# A nanobody against a bS18 acetyltransferase

A tryptophan set between two prolines marks one loop of the binding site on the [ribosomal protein bS18]-alanine N-acetyltransferase of *Halioxenophilus aromaticivorans*. The binder is a nanobody (VHH). Every complex described here is a model, and every binding outcome is a prediction drawn from those models.

Target sequence: MSAVTLSPMRPHHLPEVMAVEQKTQLSPWPKAEFQRSIDNPNRTAWAAYLGPTFIGYMVFSAVGAEAELLTISINPSFQGKGLGKKVLQQGLNQLRFESIFLEVRASNHAAIALYESLGFNAVGERRNYYPLGSGREDAVIYAYTNL

Starting nanobody: QVQLVESGGGLVQPGGSLRLSCAASGSNIGNSRVGWYRQAPGKQRELVAHIITDSYIRYADSVKGRFTISRDNAKNTVYLQMNSLKPEDTAVYYCNERPMRDPYGLGGSGGGYDSWGQGTQVTVSS

The two are predicted to dock like this:
Amino acid sequence: MSAVTLSPMRPHHLPEVMAVEQKTQLSPWPKAEFQRSIDNPNRTAWAAYLGPTFIGYMVFSAVGAEAELLTISINPSFQGKGLGKKVLQQGLNQLRFESIFLEVRASNHAAIALYESLGFNAVGERRNYYPLGSGREDAVIYAYTNL
Amino acid sequence: QVQLVESGGGLVQPGGSLRLSCAASGSNIGNSRVGWYRQAPGKQRELVAHIITDSYIRYADSVKGRFTISRDNAKNTVYLQMNSLKPEDTAVYYCNERPMRDPYGLGGSGGGYDSWGQGTQVTVSS
């Protein structure tokens, strides 16, 4: 069956990237941020495919041996099929890094389960970091060490 | 609008010390990822030190044991104490803070656009 593959993000991907971003993020990146990610040598931006079909994207930032997963999204039509895990795993396999970190809402149990299934570990929290209705909720900080 | 202003750079002899400061406004740096990066002429910007959380602090191998990053939440300021300076430490030093994003779904950190200061020059010269 079709395999998940990564292709370097190019400007021609941006219409589909923006369509998914608008559907999947509460505070969407503007198109210019994705273009900046394409142009920035300290970032790696990928379009993700299942066979010939665009299914999502992800962007990492890296300075030296330290990387951060900035964003990852899967087109809603392809969610719930384990494809986010496959996409992220492909990125981890292709990047050169000593450690990667990320931040996630404490209530985002699906994303947390995905990160933990790939070997990320919780390394801290940011108290009351994210808005939640009229209040706030914590962020959990995850790290992955590739050694 | 997050604004970061570096200070404390200068010319120093090998073996000397400097303390860099990064004053922040428009964000609470006590609850965010903050750090120091540097860029020497003709080289890529590299990590020096960052506080991911108060209990998870990372240093570049080249500065471990010589440099210490800290923050003073009351002053909304990040510091870099640089001891035992070497000519190889010569660079423009940049403070960085990642503004909060509000990710959803599998959105990752939601970091995106970083906030950088203007830089402060450190020159270590015999």

Numbering is sequential along each chain and follows no antibody scheme. Residues belong to the binder unless marked as the target's.

## CDR3 and its neighboring loops

What happens with N31K in CDR1 and L106K in CDR3? The mutant is expected to be a weaker binder than the start. K106 finds target N108, but K31 loses the asparagine's packing on target R126 and its hydrogen bond to the target R127 backbone. Either lysine could be responsible.

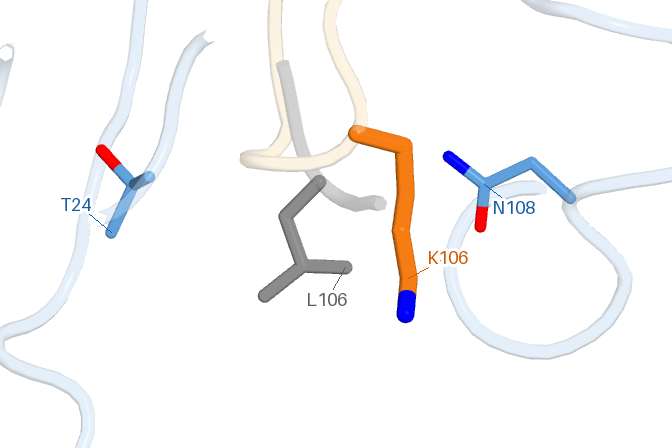
L106K near target T24 and N108, with the old binder overlaid on the new pose (old side chain gray, new orange, target residues blue). These views use one predicted model apiece and draw its polar contacts as dashes; the text counts only contacts that most of the models share.

How do the CDR3 changes P99D and G110A fare? Expected affinity stays about the same, and neither is kept. Position 99 only grazes target Y129 before and after, while position 110 makes no lasting contact.

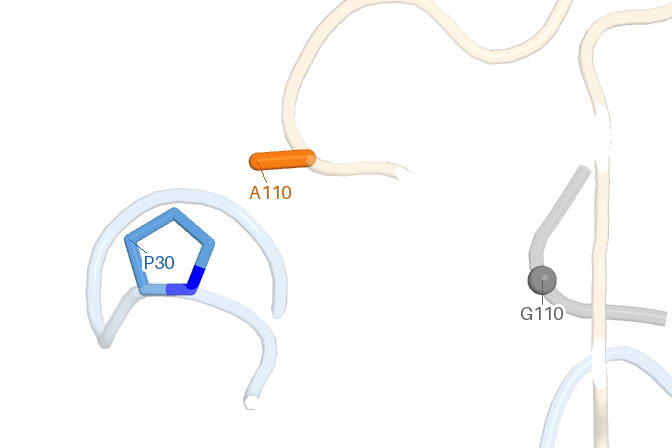
G110A near target P30, with the old binder overlaid on the new pose.

What about T53I in CDR2 with Y104F in CDR3? Again, affinity is expected to be similar, so the start stays. I53 adds target G124 to its contact with target I141. Where Y104 only brushed target N108, F104 packs against target I72, A111, L114 and Y115. These contacts look favorable and do not explain the flat result.

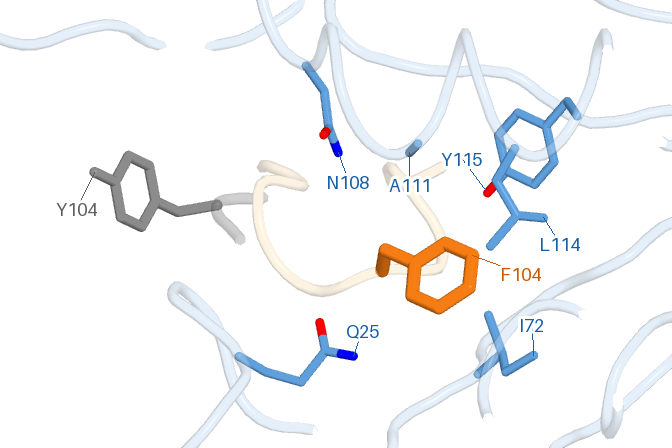
Y104F among target I72, A111, L114 and Y115, with the old binder overlaid on the new pose.

What follows from G105T and G107T in CDR3? The pair is expected to reduce affinity sharply, and no reliable pose emerges. The glycines lie lightly against target T24 and Q25, where branched threonines may crowd the loop or restrict its turn.

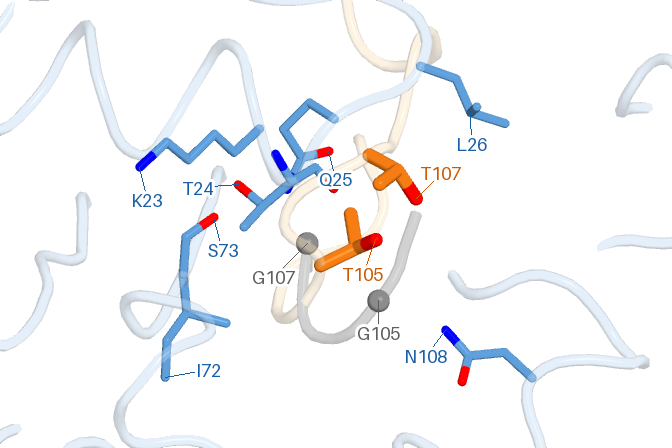
G105T and G107T near target T24, Q25 and L26, overlaid on the earlier pose.

How does R33Q in CDR1 combine with M100Y in CDR3? A weaker binder is expected, with an uncertain pose. Glutamine cannot keep the salt bridge from R33 to target E68, and a rigid ring may fit poorly where M100 meets target Y129 and Y130.

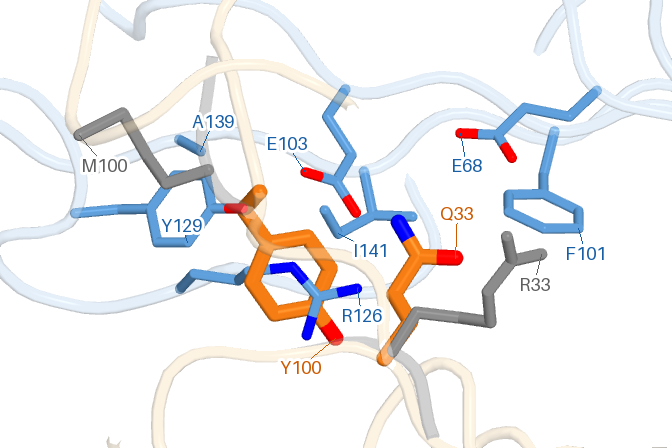
R33Q and M100Y near target E68, F101 and Y129, overlaid on the earlier pose.

What do P103N and L106P do to CDR3? They are expected to leave affinity roughly unchanged and are not kept. The pose shifts, N103 turns a glancing contact with target Q25 into a hydrogen bond, and P106 reaches target Q79. The new arrangement seems to offer no net advantage.

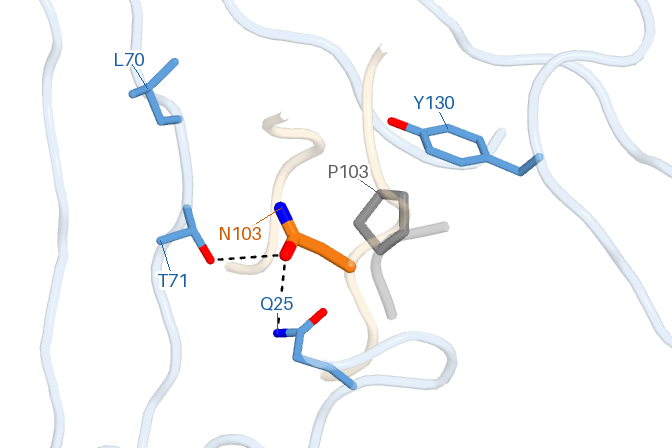
P103N beside target Q25, L70, T71 and Y130.

## CDR2 and the target's strands

What comes of I52R and S55D in CDR2? This mutant is expected to be a much weaker binder, and its placement is unresolved. I52 normally packs on target F101 and makes a backbone hydrogen bond to target R126, while S55 skims target V123. Charges may suit this largely hydrophobic patch poorly, especially an arginine near another arginine.

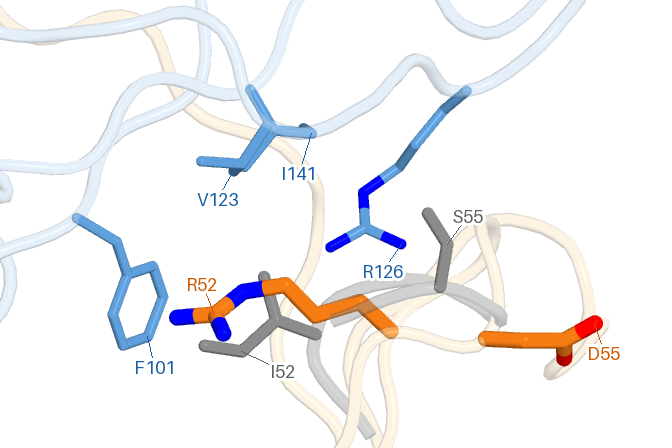
I52R and S55D near target F101, V123 and R126, overlaid on the earlier pose.

And H50F in CDR2 with P103R in CDR3? Together they are expected to reduce affinity greatly, leaving no dependable pose. H50 rests on target F101, and P103 sits lightly by target Q25. Either larger replacement might be hard to accommodate.

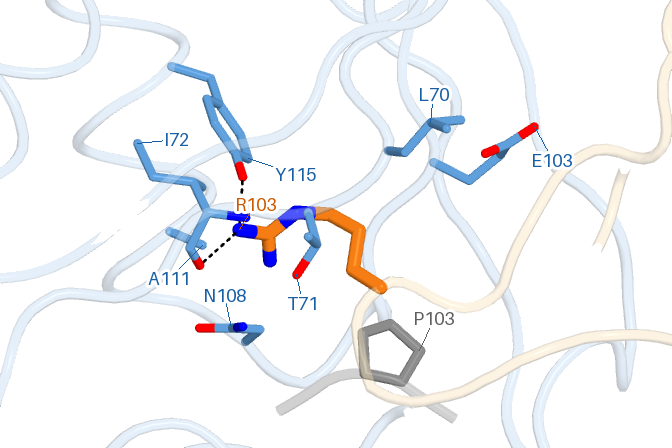
P103R among target L70, T71, I72 and E103.

What happens when N31K is paired with T53I? The combination is expected to enhance affinity and becomes the best design so far. K31 makes only faint contacts, but I53 packs on target G124, R126 and I141, plausibly because a larger nonpolar side chain covers these strands more fully. M100 also gains target L102 and I141, although R33 loses its salt bridge to target E68. Both changes appeared earlier with other partners and no benefit, so neither earns the credit alone.

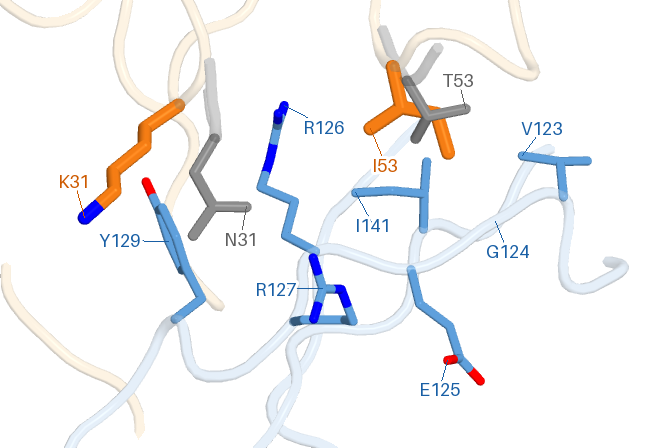
T53I and N31K near target G124, R126, Y129 and I141.

## The CDR3 tip and the pocket around it

With K31 and I53 in place, how do Y104F and G108D fare? The mutant is expected to be a stronger binder, and both changes join the best design so far. Y104 already packs on target I72, A111 and L114; F104 adds target Y115, and losing the hydroxyl may suit this nonpolar pocket. Where glycine made little contact, D108 packs on target P131 and hydrogen-bonds through its backbone to target S27. R101 also gains a salt bridge to target E21. The two changes' shares cannot be separated.

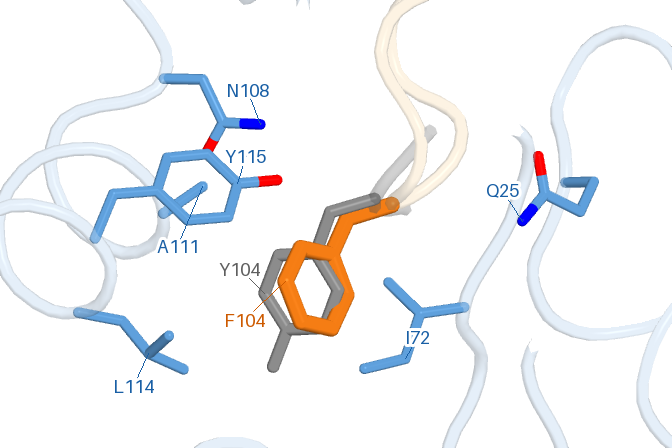
Y104F among target I72, A111, L114 and Y115.

What do R33W and F104Q do to this design? They are expected to reduce affinity severely, with no convincing pose. R33 now contributes little contact, though tryptophan could be too bulky there. Glutamine replaces the ring packed against target I72, A111, L114 and Y115 with a polar group, a likely cost.

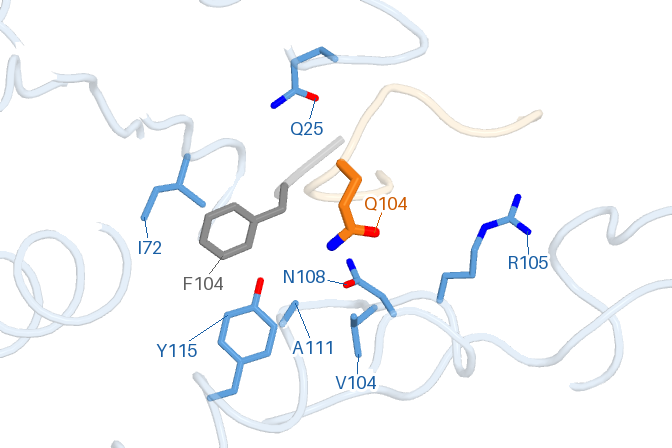
F104Q near target I72, A111 and Y115, overlaid on the earlier pose.

How do G105T and L106M affect CDR3? A far weaker binder is expected. G105 loses its backbone hydrogen bonds to target Q25 and L26, and position 106 loses its hold on target R105 and N108. Both mutants containing G105T fare badly, suggesting that this turn needs glycine, although the change is never tested alone.

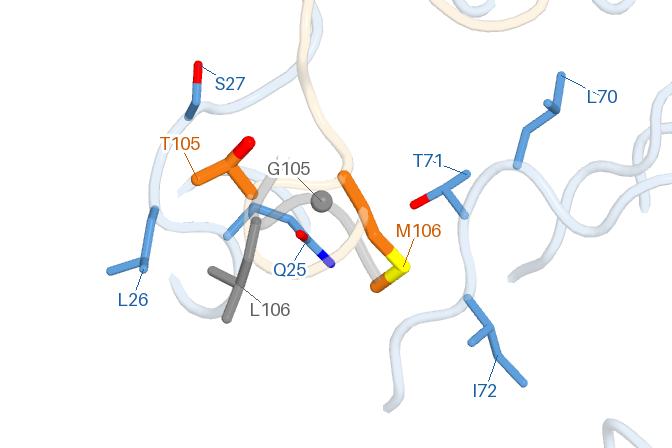
G105T and L106M near target Q25, L26 and S27, with the old binder overlaid on the new pose.

What about M100Q with P103F, also in CDR3? These are expected to reduce affinity substantially, and the pose moves. M100 lies across target E68, F101, L102, E103 and I141, whereas the polar Q100 packs only on target Y129. F103 gives up proline's packing on target L69 and T71 and its backbone bonds to target Q25 and I72. Two anchors appear to go at once.

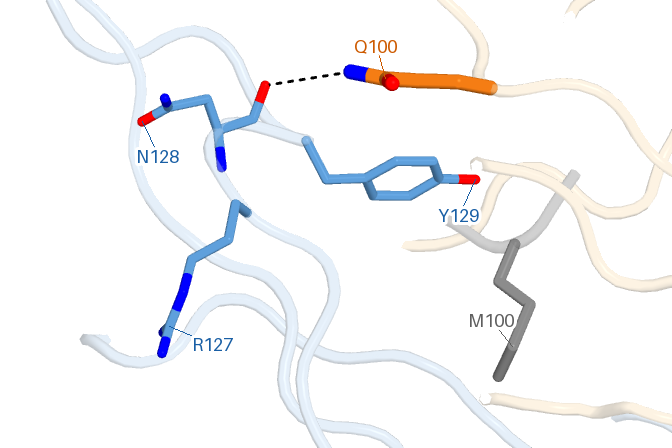
M100Q near target R127, N128 and Y129, with the old binder overlaid on the new pose.

## CDR2 and CDR3 across the site

What follows from Y56F in CDR2 and Y113P in CDR3? The result is expected to be a much weaker binder. F56 still packs on target V123 and A143 and adds target F101, but the hydrogen bond to target S99 goes with the hydroxyl. Proline cannot reproduce the broad contact of Y113 with target W29, P30 and E33.

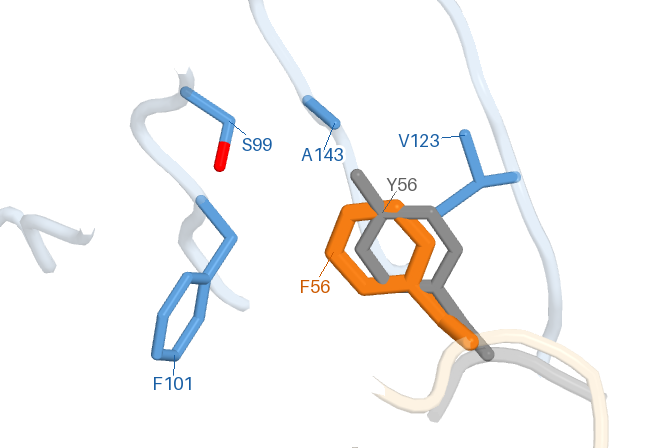
Y56F beside target S99, F101, V123 and A143.

How does I53T fare alongside P103D? This pair is expected to reduce affinity steeply. T53 keeps only target I141, and D103 has no stable contact. The pose shifts and M100 leaves target E68 and F101, losses that new salt bridges from R33 apparently cannot offset.

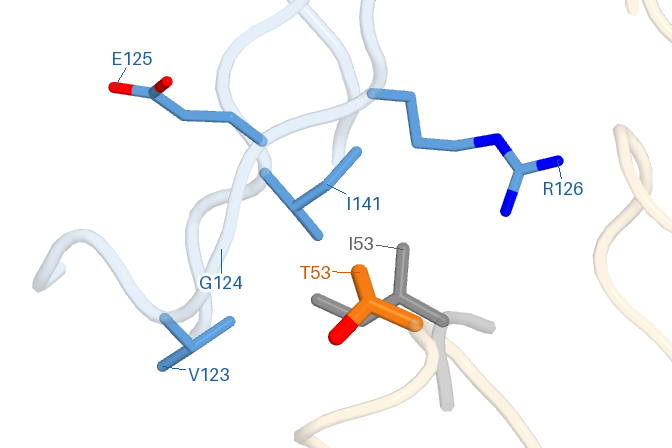
I53T beside target G124, R126 and I141.

What do Y56L and D108R bring? A considerably weaker binder is expected. L56 touches target F101 but loses target S99, V123 and A143. R108 loses the bond to target S27 and the packing on target P131. It also brings a positive charge near target R105, which may be unfavorable.

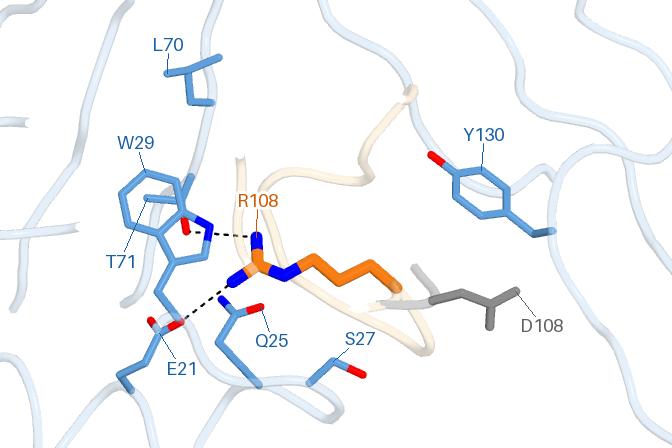
D108R near target Q25, S27, W29 and Y130.

What happens with P103G and F104Y? A large reduction in affinity is expected. The pose shifts, G103 merely brushes target Y130, and Y104 leaves the pocket. Tyrosine occupies that pocket in an earlier design, so losing proline's rigidity is the likelier cause, though this is an inference.

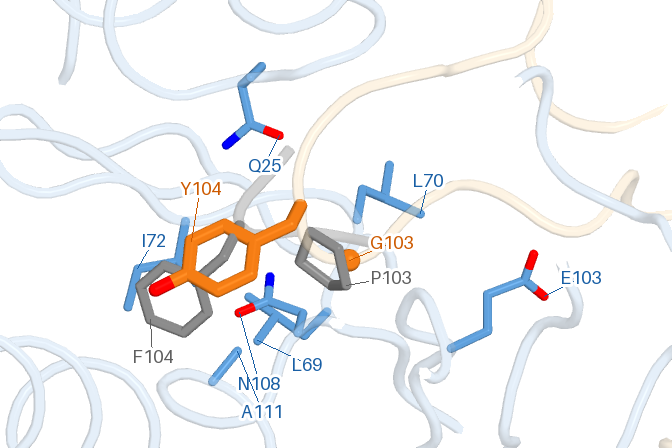
P103G and F104Y near target L69, I72 and A111.

How do G112A and D114G affect the base of CDR3? The mutant is expected to be a far weaker binder. Both links to target R43 disappear: the backbone hydrogen bond from G112 and the salt bridge from D114. Y113 also slips off target W29 and P30, suggesting that these neighbors hold it in place.

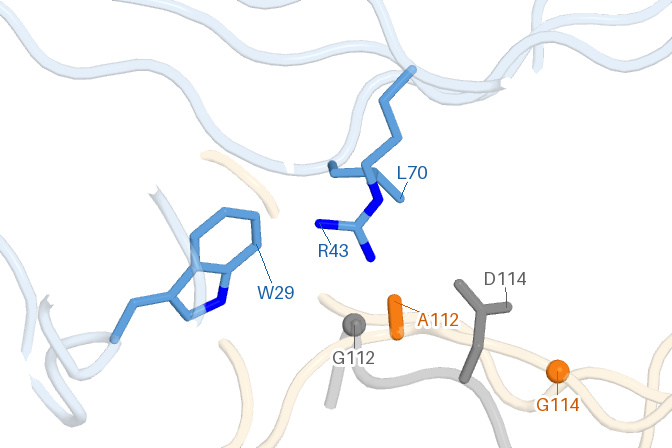
G112A and D114G near target W29, R43 and L70.

## What this target wants

The best design overall carries N31K, T53I, Y104F and G108D. Its modeled interface is confident, and it is expected to be a much stronger binder than the start.

Final nanobody: QVQLVESGGGLVQPGGSLRLSCAASGSNIGKSRVGWYRQAPGKQRELVAHIIIDSYIRYADSVKGRFTISRDNAKNTVYLQMNSLKPEDTAVYYCNERPMRDPFGLGDSGGGYDSWGQGTQVTVSS

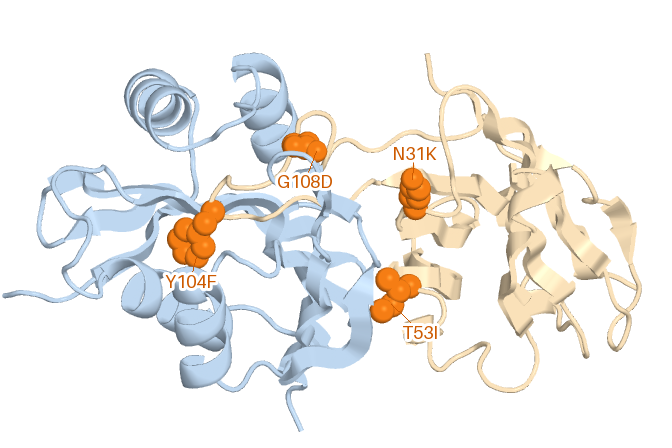
The final complex, with the target pale blue, the binder pale orange and side chains that differ from the start as orange spheres.

The predictions favor nonpolar side chains against the target's strands: I52 on target F101, I53 on target I141, and the flexible M100 reaching both. Y56 adds a ring with a hydroxyl for target S99. At the CDR3 tip, they favor rigid P103, aromatic F104 in the pocket of target I72, A111, L114 and Y115, and glycine at 105, with D108 beside target S27 and P131. Y113 covers target W29, steadied by G112.

Complementary charges complete the modeled interface: R58, R98, R101 and D114 pair with target E66, E68, E21 and R43, respectively.

Because every change is tested in a pair, single-position lessons remain tentative. The predictions argue against charges on the hydrophobic CDR2 face, glutamine at 100 or 104, arginine at 108, bulk at the glycines of the CDR3 turn, and replacing P103 once it is seated against the target.